The target is a STAS/SEC14 domain-containing protein from Chondromyces.

Target sequence, whose residues carry no prefix below: MFLIKVDRIRALVLCTLWGRIELDEMRRFDTEFGDALTCLQGRNIRINADFRGLKPVAPQIAEILRRRQEHALDCGATKIAEVADSEVLSLQLTRIARESGADRITRRFPTDLAARVWLLDDQA

Starting antibody Fv, numbered sequentially along its heavy (H:) and light (L:) chains: VH: EVQLQQSGAELVRPGALVKLSCKASGFPLTKFAIHWVKQRPEQGLELIGWINPGNGETIYDPKFQDKASITADTSSNTAYLQLSSLTSEDTAVYYCARRRRRRLDYWGQGTTLTVSS VL: DIKMTQSPSSMSASLGESVTITCKASRDIRYGISWYQQKPWKSPKTLIYYASRLQDGVPSRFSGSGSGQDYSLTISSLESDDTATYYCLQSYGELLTFGSGTKLELK

Structure prediction before any mutation:
């Protein structure tokens, strides 16, 4: 399951992925997330990705995440906050971020509040 | 093939208004931010501002806030730079450029504007 | 408003040498820098983006490095075709800011 919200005023994309995601559902996420990034292109885009309750992902799902992270960098993303509660998923997310180059702008947080505080702070 | 084709050289008088064009081919204008850059003779590069043609939002460098107006026509796949109240300080080459992957990856050929009496 | 301080303003070097051009940002720009080559009467050409990524079609003798506020472009094994003006550009802010340029001449 997923949900995407866009705050155009703050150039903030909020996405939540939860449970076991099937490839068809992930392709819908891919389209909607891509559209959100294009809507904000050129802005100082900040992304909050809540992965709490997300099961470890198959390679095809991981590749979609990698491509969207690369797309985020292309559109001007400067901060990516990940909220995660699984050690296995966290290892996957670290590898994905390194492969896309998004590791330079990604931080992981235990709570949504901590992530949002960091995302909206103009300090690094 | 990605191209940004800019309008031809302009010779105008002080106080006039000019509208420069930047026609994109090989990509939909709505998918990329378009930047305008000024370069005076023997000088460096200076951002004027940019537009997201998909929603019409613009951002200007404060130095150009009252000088420049950036627009886009998605049906003709063309971005525009309008300069008003022209002075000799506006004599320059003006570039349009596409933003991708946090860089300006394709540039127009430049339009030379000369402001002279 | 993020200022970019580029140095040197000009330099001369011999064929086959290595040169380094620097840009310092007024704040942390988190690898949001790109480097451009401009030859007389030509539009700028992208060399490096994201601080260290090589643009397709650019020779690997061009390289970029740095982090935080401090970044550099290195051109190794200089060729006569490298005579140009080089600019850095920060893209961390929503308003992009160019460095003042470095004119490179080969002896």

Every structure and outcome here reflects how a prediction model sees the interface, and none is a laboratory measurement.

## Variant 1: heavy-chain position 32

The substitution H:p.Phe32Gln, in CDR-H1, is predicted to impair binding. This position hydrogen-bonds to the target's Gln41 through its backbone, and glutamine keeps that bond. Elsewhere, L:Arg30 comes close to the similarly charged Arg107. The local contacts do not explain the decline, although the aromatic ring may help shape the loop. The starting sequence remains the working design.

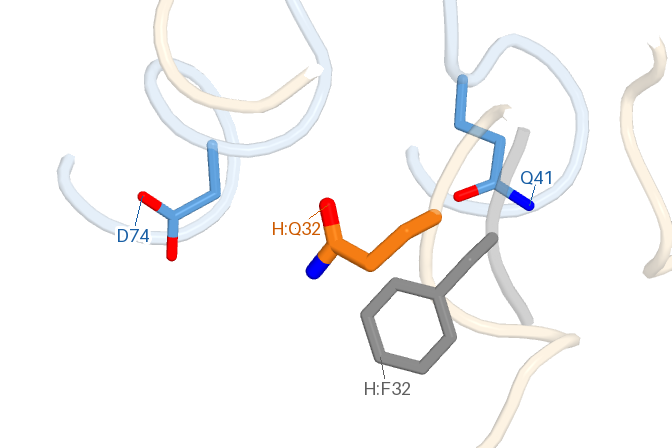
H:p.Phe32Gln is shown with Gln41 and Asp74, with the old side chain in gray, the new one in orange and target residues in blue. Here and below, any dashes link polar atoms that lie close in one sampled model; the text goes by what most predictions agree on, which may be fewer bonds.

## Variant 2: light-chain positions 32 and 52

With L:p.Gly32Phe and L:p.Ser52Asp together, predicted binding is stronger. Glycine in CDR-L1 has no stable contact, whereas phenylalanine lies against Thr78 and Ile105. In CDR-L2, aspartate turns the serine's hydrogen bond with Arg104 into a salt bridge. H:Arg102 also gains a hydrogen bond to the Arg43 backbone. Both added nonpolar contact and charge pairing plausibly help, but their contributions cannot be separated. Both substitutions enter the working design.

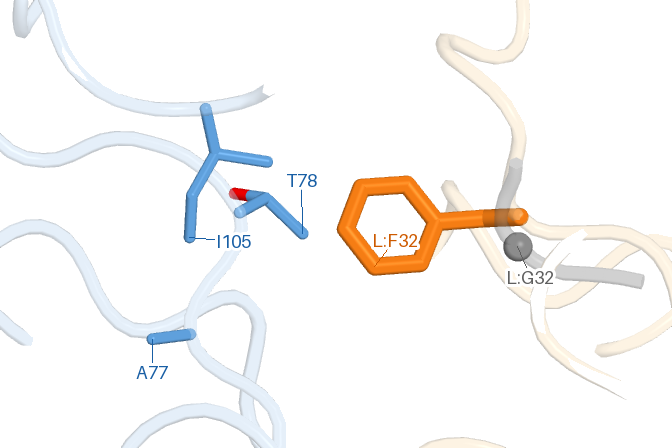
L:p.Gly32Phe is shown with the target's Ala77, Thr78 and Ile105.

## Variant 3: heavy-chain 32 and light-chain 51

The pair H:p.Phe32Met and L:p.Ala51Thr underperforms in silico. Methionine preserves the backbone hydrogen bond to Gln41, and threonine, like alanine, only grazes Arg104. The visible loss lies elsewhere, as L:Arg27 gives up a hydrogen bond to the Asp122 backbone. The result fits a preference for a ring at H:32, though the threonine could also be responsible. Neither substitution is kept.

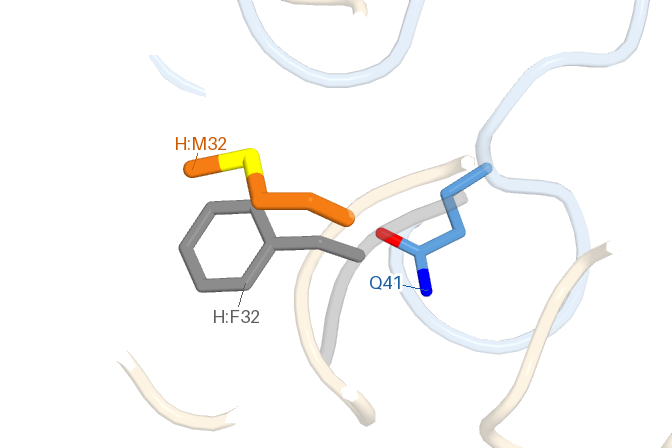
H:p.Phe32Met is shown with the target's Gln41.

## Variant 4: heavy-chain positions 31 and 52

Combining H:p.Lys31Gln with H:p.Asn52His is predicted to be very harmful. The model no longer places the antibody with confidence, so no new contacts can be assigned. In the working design, H:Lys31 only brushes Thr38 and Gln41. H:Asn52, in CDR-H2, rests against Gln41 and hydrogen-bonds both to it and to the Cys39 backbone. A bulkier histidine may be unable to reproduce that geometry, making it the likelier but unproven cause. The pair is discarded.

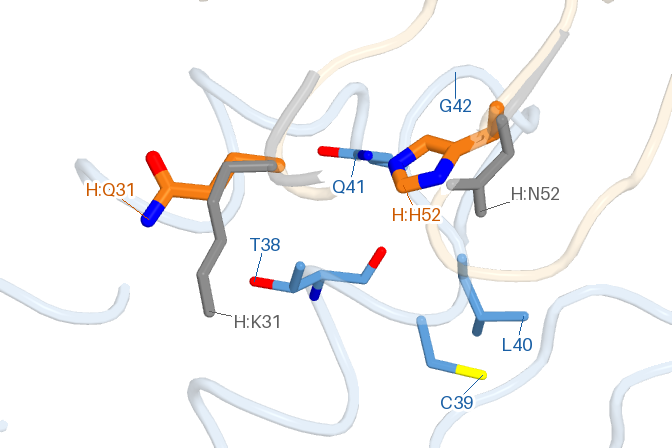
H:p.Asn52His and H:p.Lys31Gln are laid onto the earlier design's pose, beside the target's Thr38, Cys39, Leu40, Gln41 and Gly42.

## Variant 5: heavy-chain position 54

H:p.Gly54Tyr is predicted to improve binding. Glycine at this CDR-H2 position makes no lasting contact, while tyrosine settles against the helical residues Thr38 and Cys39. The ring probably helps by covering surface that was previously unused. L:Arg30 also comes to rest against Lys79, despite their shared positive charge. The tyrosine joins the working design.

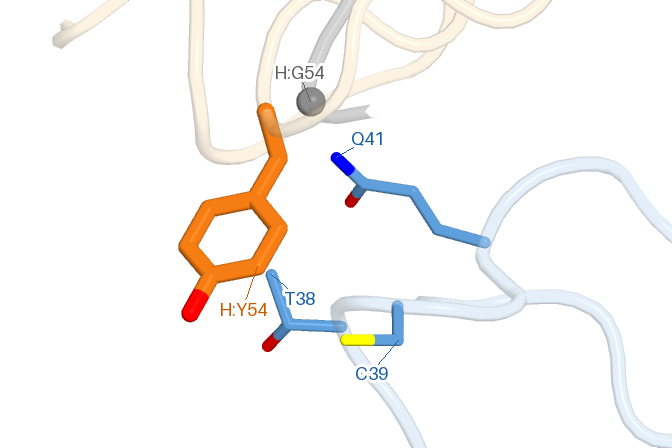
H:p.Gly54Tyr is shown with the target's Thr38, Cys39 and Gln41.

## Variant 6: heavy-chain position 32

The substitution H:p.Phe32Tyr is predicted to be harmless, with no clear gain. The backbone hydrogen bond to Gln41 gives way to marginal contact. Glutamine and methionine both keep that bond in variants that fare worse, so the aromatic ring may matter more than the bond. The working design retains phenylalanine.

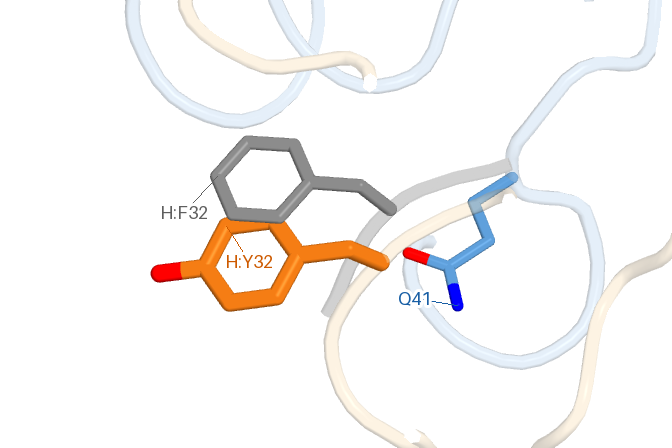
H:p.Phe32Tyr is shown with the target's Gln41.

## Variant 7: heavy-chain 100 and light-chain 30

H:p.Arg100Lys with L:p.Arg30Lys leaves predicted binding about the same. In CDR-H3, lysine still lies against Asp74 but lacks the arginine's salt bridge. In CDR-L1, the new lysine leaves Lys79 and only skims Gln123, and L:Tyr92 loses its contact with Thr78. Relief of the repulsion from Lys79 may offset the lost interactions. The working design is unchanged.

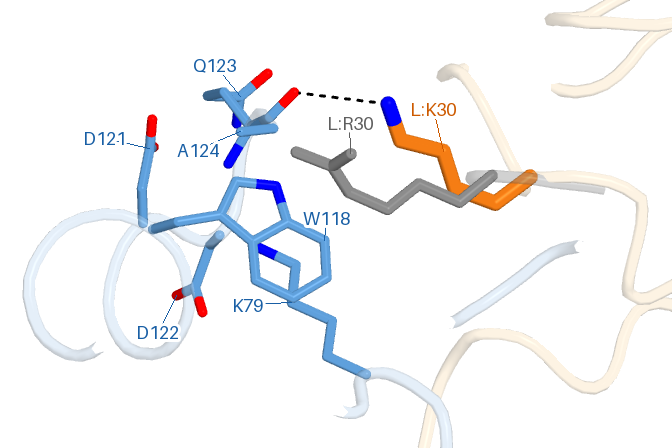
L:p.Arg30Lys is shown with the target's Lys79, Trp118, Asp121, Asp122, Gln123 and Ala124.

## Variant 8: heavy-chain 100 and light-chain 92

H:p.Arg100Lys with L:p.Tyr92Val outperforms the working design in silico. Lysine again touches Asp74 without a salt bridge. In CDR-L3, tyrosine contacts Thr78 and hydrogen-bonds through its backbone to Asn44, while valine scarcely reaches either. These losses do not explain the gain, but the smaller side chain may let neighbors settle, as L:Arg30 now hydrogen-bonds to the Thr78 backbone. Comparison with variant 7 hints at valine as the cause, although neither substitution is tested alone. Both are carried forward.

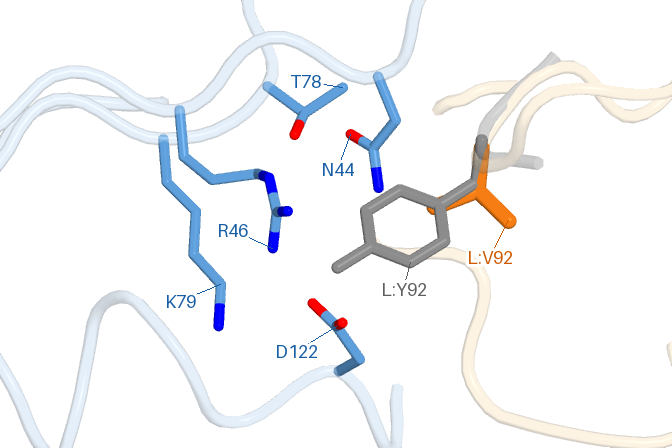
L:p.Tyr92Val is shown with the target's Asn44, Arg46, Thr78, Lys79 and Asp122.

## Variant 9: heavy-chain 101 and light-chain 32

A variant carrying H:p.Arg101Leu and L:p.Phe32Ser is predicted to bind worse. H:Arg101 lies against Leu73 and Asp74 and holds the latter by a salt bridge and a hydrogen bond between backbones. Leucine retains only the Leu73 contact. Serine loses the phenylalanine's contacts with Thr78 and Ile105. H:Arg102 shifts its hydrogen bond from the backbone of Arg43 to that of Ala77, and L:Arg30 releases Thr78. Either the lost charge pair or the lost ring could account for the decline, and neither substitution is kept.

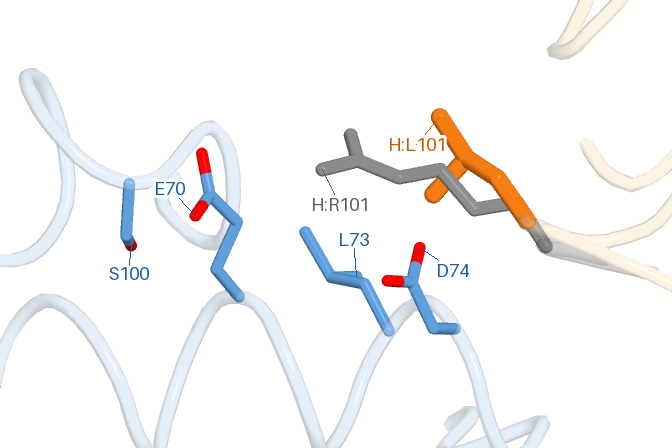
H:p.Arg101Leu is shown with the target's Glu70, Leu73, Asp74 and Ser100.

## Variant 10: heavy-chain 53 and light-chain 50

With H:p.Pro53His and L:p.Tyr50Arg, predicted binding is much weaker. Arginine keeps the tyrosine's backbone hydrogen bond and contact with Arg104, but places a positive charge beside it. Histidine loses the proline's faint contact with Gln41, and the adjacent H:Asn52 loses a hydrogen bond to the Thr38 backbone. Charge repulsion and a loosened CDR-H2 are both plausible causes. The working design stays as it is.

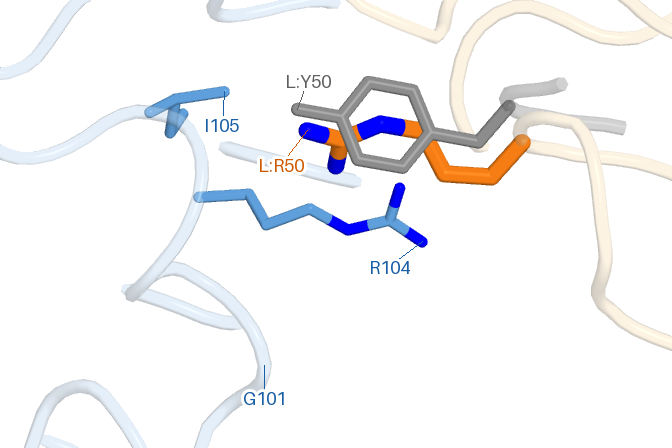
L:p.Tyr50Arg is shown with the target's Gly101, Arg104 and Ile105.

## Variant 11: light-chain position 96

L:p.Leu96Tyr is predicted to be neutral. Neither side chain at this CDR-L3 position makes a stable contact with the target, so the ring apparently has no target surface within reach. Leucine is retained.

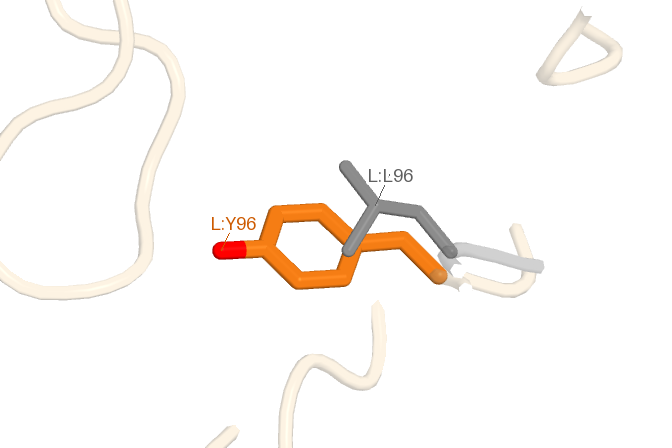
L:p.Leu96Tyr is shown with no target residue close enough to be drawn.

## Variant 12: light-chain positions 30 and 94

The combination of L:p.Arg30Ser and L:p.Glu94Trp underperforms by a wide margin in silico. L:Glu94, in CDR-L3, lies against Arg43 and Asn44, forming a salt bridge with the first and a hydrogen bond to the backbone of the second. Tryptophan merely leans on Arg43. Serine loses the arginine's hydrogen bond to Thr78 and its contact with Lys79. The lost polar anchors probably outweigh any relief of repulsion, though each substitution's share is unknown. Both are dropped.

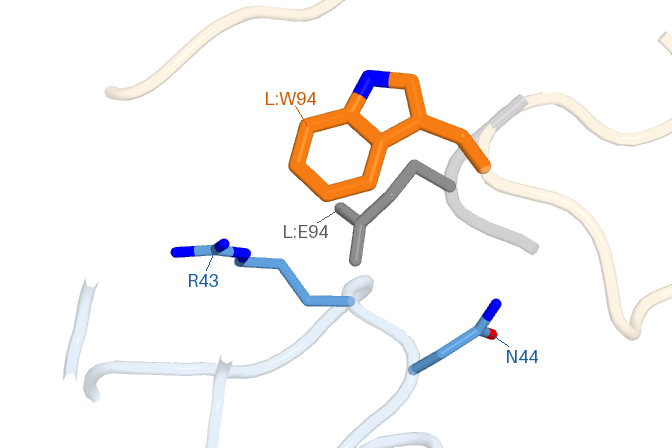
L:p.Glu94Trp is shown with the target's Arg43 and Asn44.

## Variant 13: light-chain position 31

Predicted binding is essentially unchanged by L:p.Tyr31Leu. The CDR-L1 tyrosine rests against Arg104, whereas leucine makes no persistent contact. That interaction seems dispensable here, perhaps because L:Tyr50 and L:Asp52 also engage Arg104. The working design keeps tyrosine.

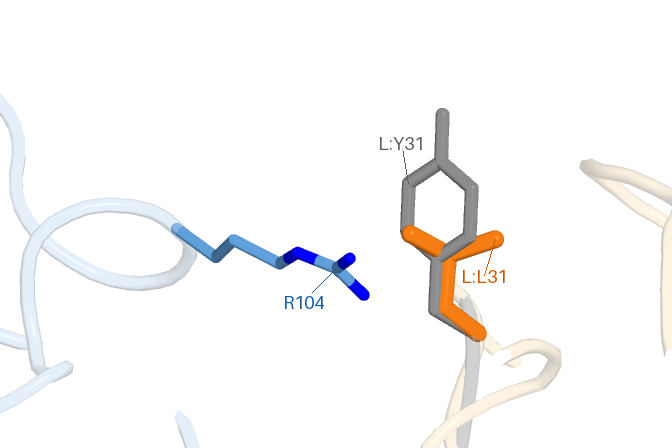
L:p.Tyr31Leu is shown with the target's Arg104.

## Variant 14: heavy-chain position 99

H:p.Arg99Met is predicted to be helpful. Arginine hydrogen-bonds to the Gly42 backbone, while methionine lies against that residue and H:Arg102 takes over the bond. L:Tyr31 gains a hydrogen bond to the Arg104 backbone as L:Tyr50 loses its packing there. Methionine may supply close contact while easing the crowding of positive charges in CDR-H3. It enters the working design.

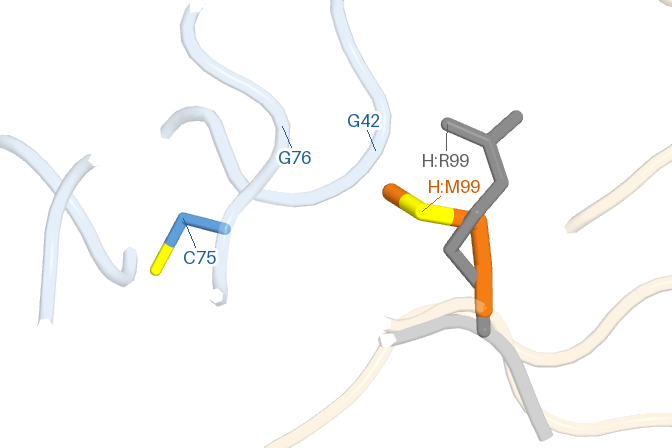
H:p.Arg99Met is shown with the target's Gly42, Cys75 and Gly76.

## The resulting design

Variant 14 is the best design overall. It carries H:p.Gly54Tyr, H:p.Arg99Met, H:p.Arg100Lys, L:p.Gly32Phe, L:p.Ser52Asp and L:p.Tyr92Val. It is predicted to bind far better than the starting antibody, and its interface is modelled with confidence.

Final sequence: VH: EVQLQQSGAELVRPGALVKLSCKASGFPLTKFAIHWVKQRPEQGLELIGWINPYNGETIYDPKFQDKASITADTSSNTAYLQLSSLTSEDTAVYYCARMKRRRLDYWGQGTTLTVSS VL: DIKMTQSPSSMSASLGESVTITCKASRDIRYFISWYQQKPWKSPKTLIYYADRLQDGVPSRFSGSGSGQDYSLTISSLESDDTATYYCLQSVGELLTFGSGTKLELK

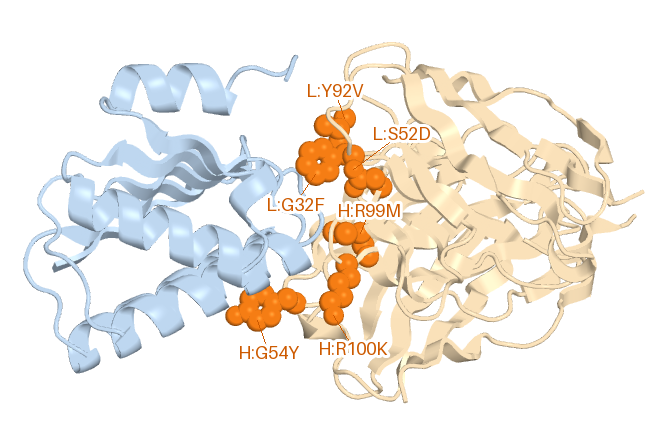
The whole final complex is shown with the target in pale blue, the binder in pale orange and side chains that differ from the start as orange spheres.

## What the predictions favor

Along the target's Thr38 to Asn44 stretch, the predictions favor a small hydrogen-bonding amide at H:52, aromatic rings at H:32 and H:54, and methionine over arginine at H:99. H:Trp50 covers Gly42 and Arg43, and H:Arg102 bonds to their backbones, though neither is varied here.

The favored designs meet the target's charges with opposite ones: H:Arg101 at Asp74, L:Glu94 at Arg43, L:Asp52 at Arg104 and the untested H:Glu57 at Arg8. Near Thr78, they carry a ring at L:32, a small side chain at L:92 and a long one at L:30 that can hydrogen-bond to the backbone. Much of this evidence comes from paired substitutions, so individual contributions remain uncertain.

The predictions argue against disturbing H:Asn52 and H:Pro53, replacing the charged anchors at H:101 and L:94 with nonpolar residues, or adding positive charge beside Arg104. Extra bulk appears useful where it reaches uncovered target surface, as at H:54, and brings no predicted benefit where it does not, as at L:96.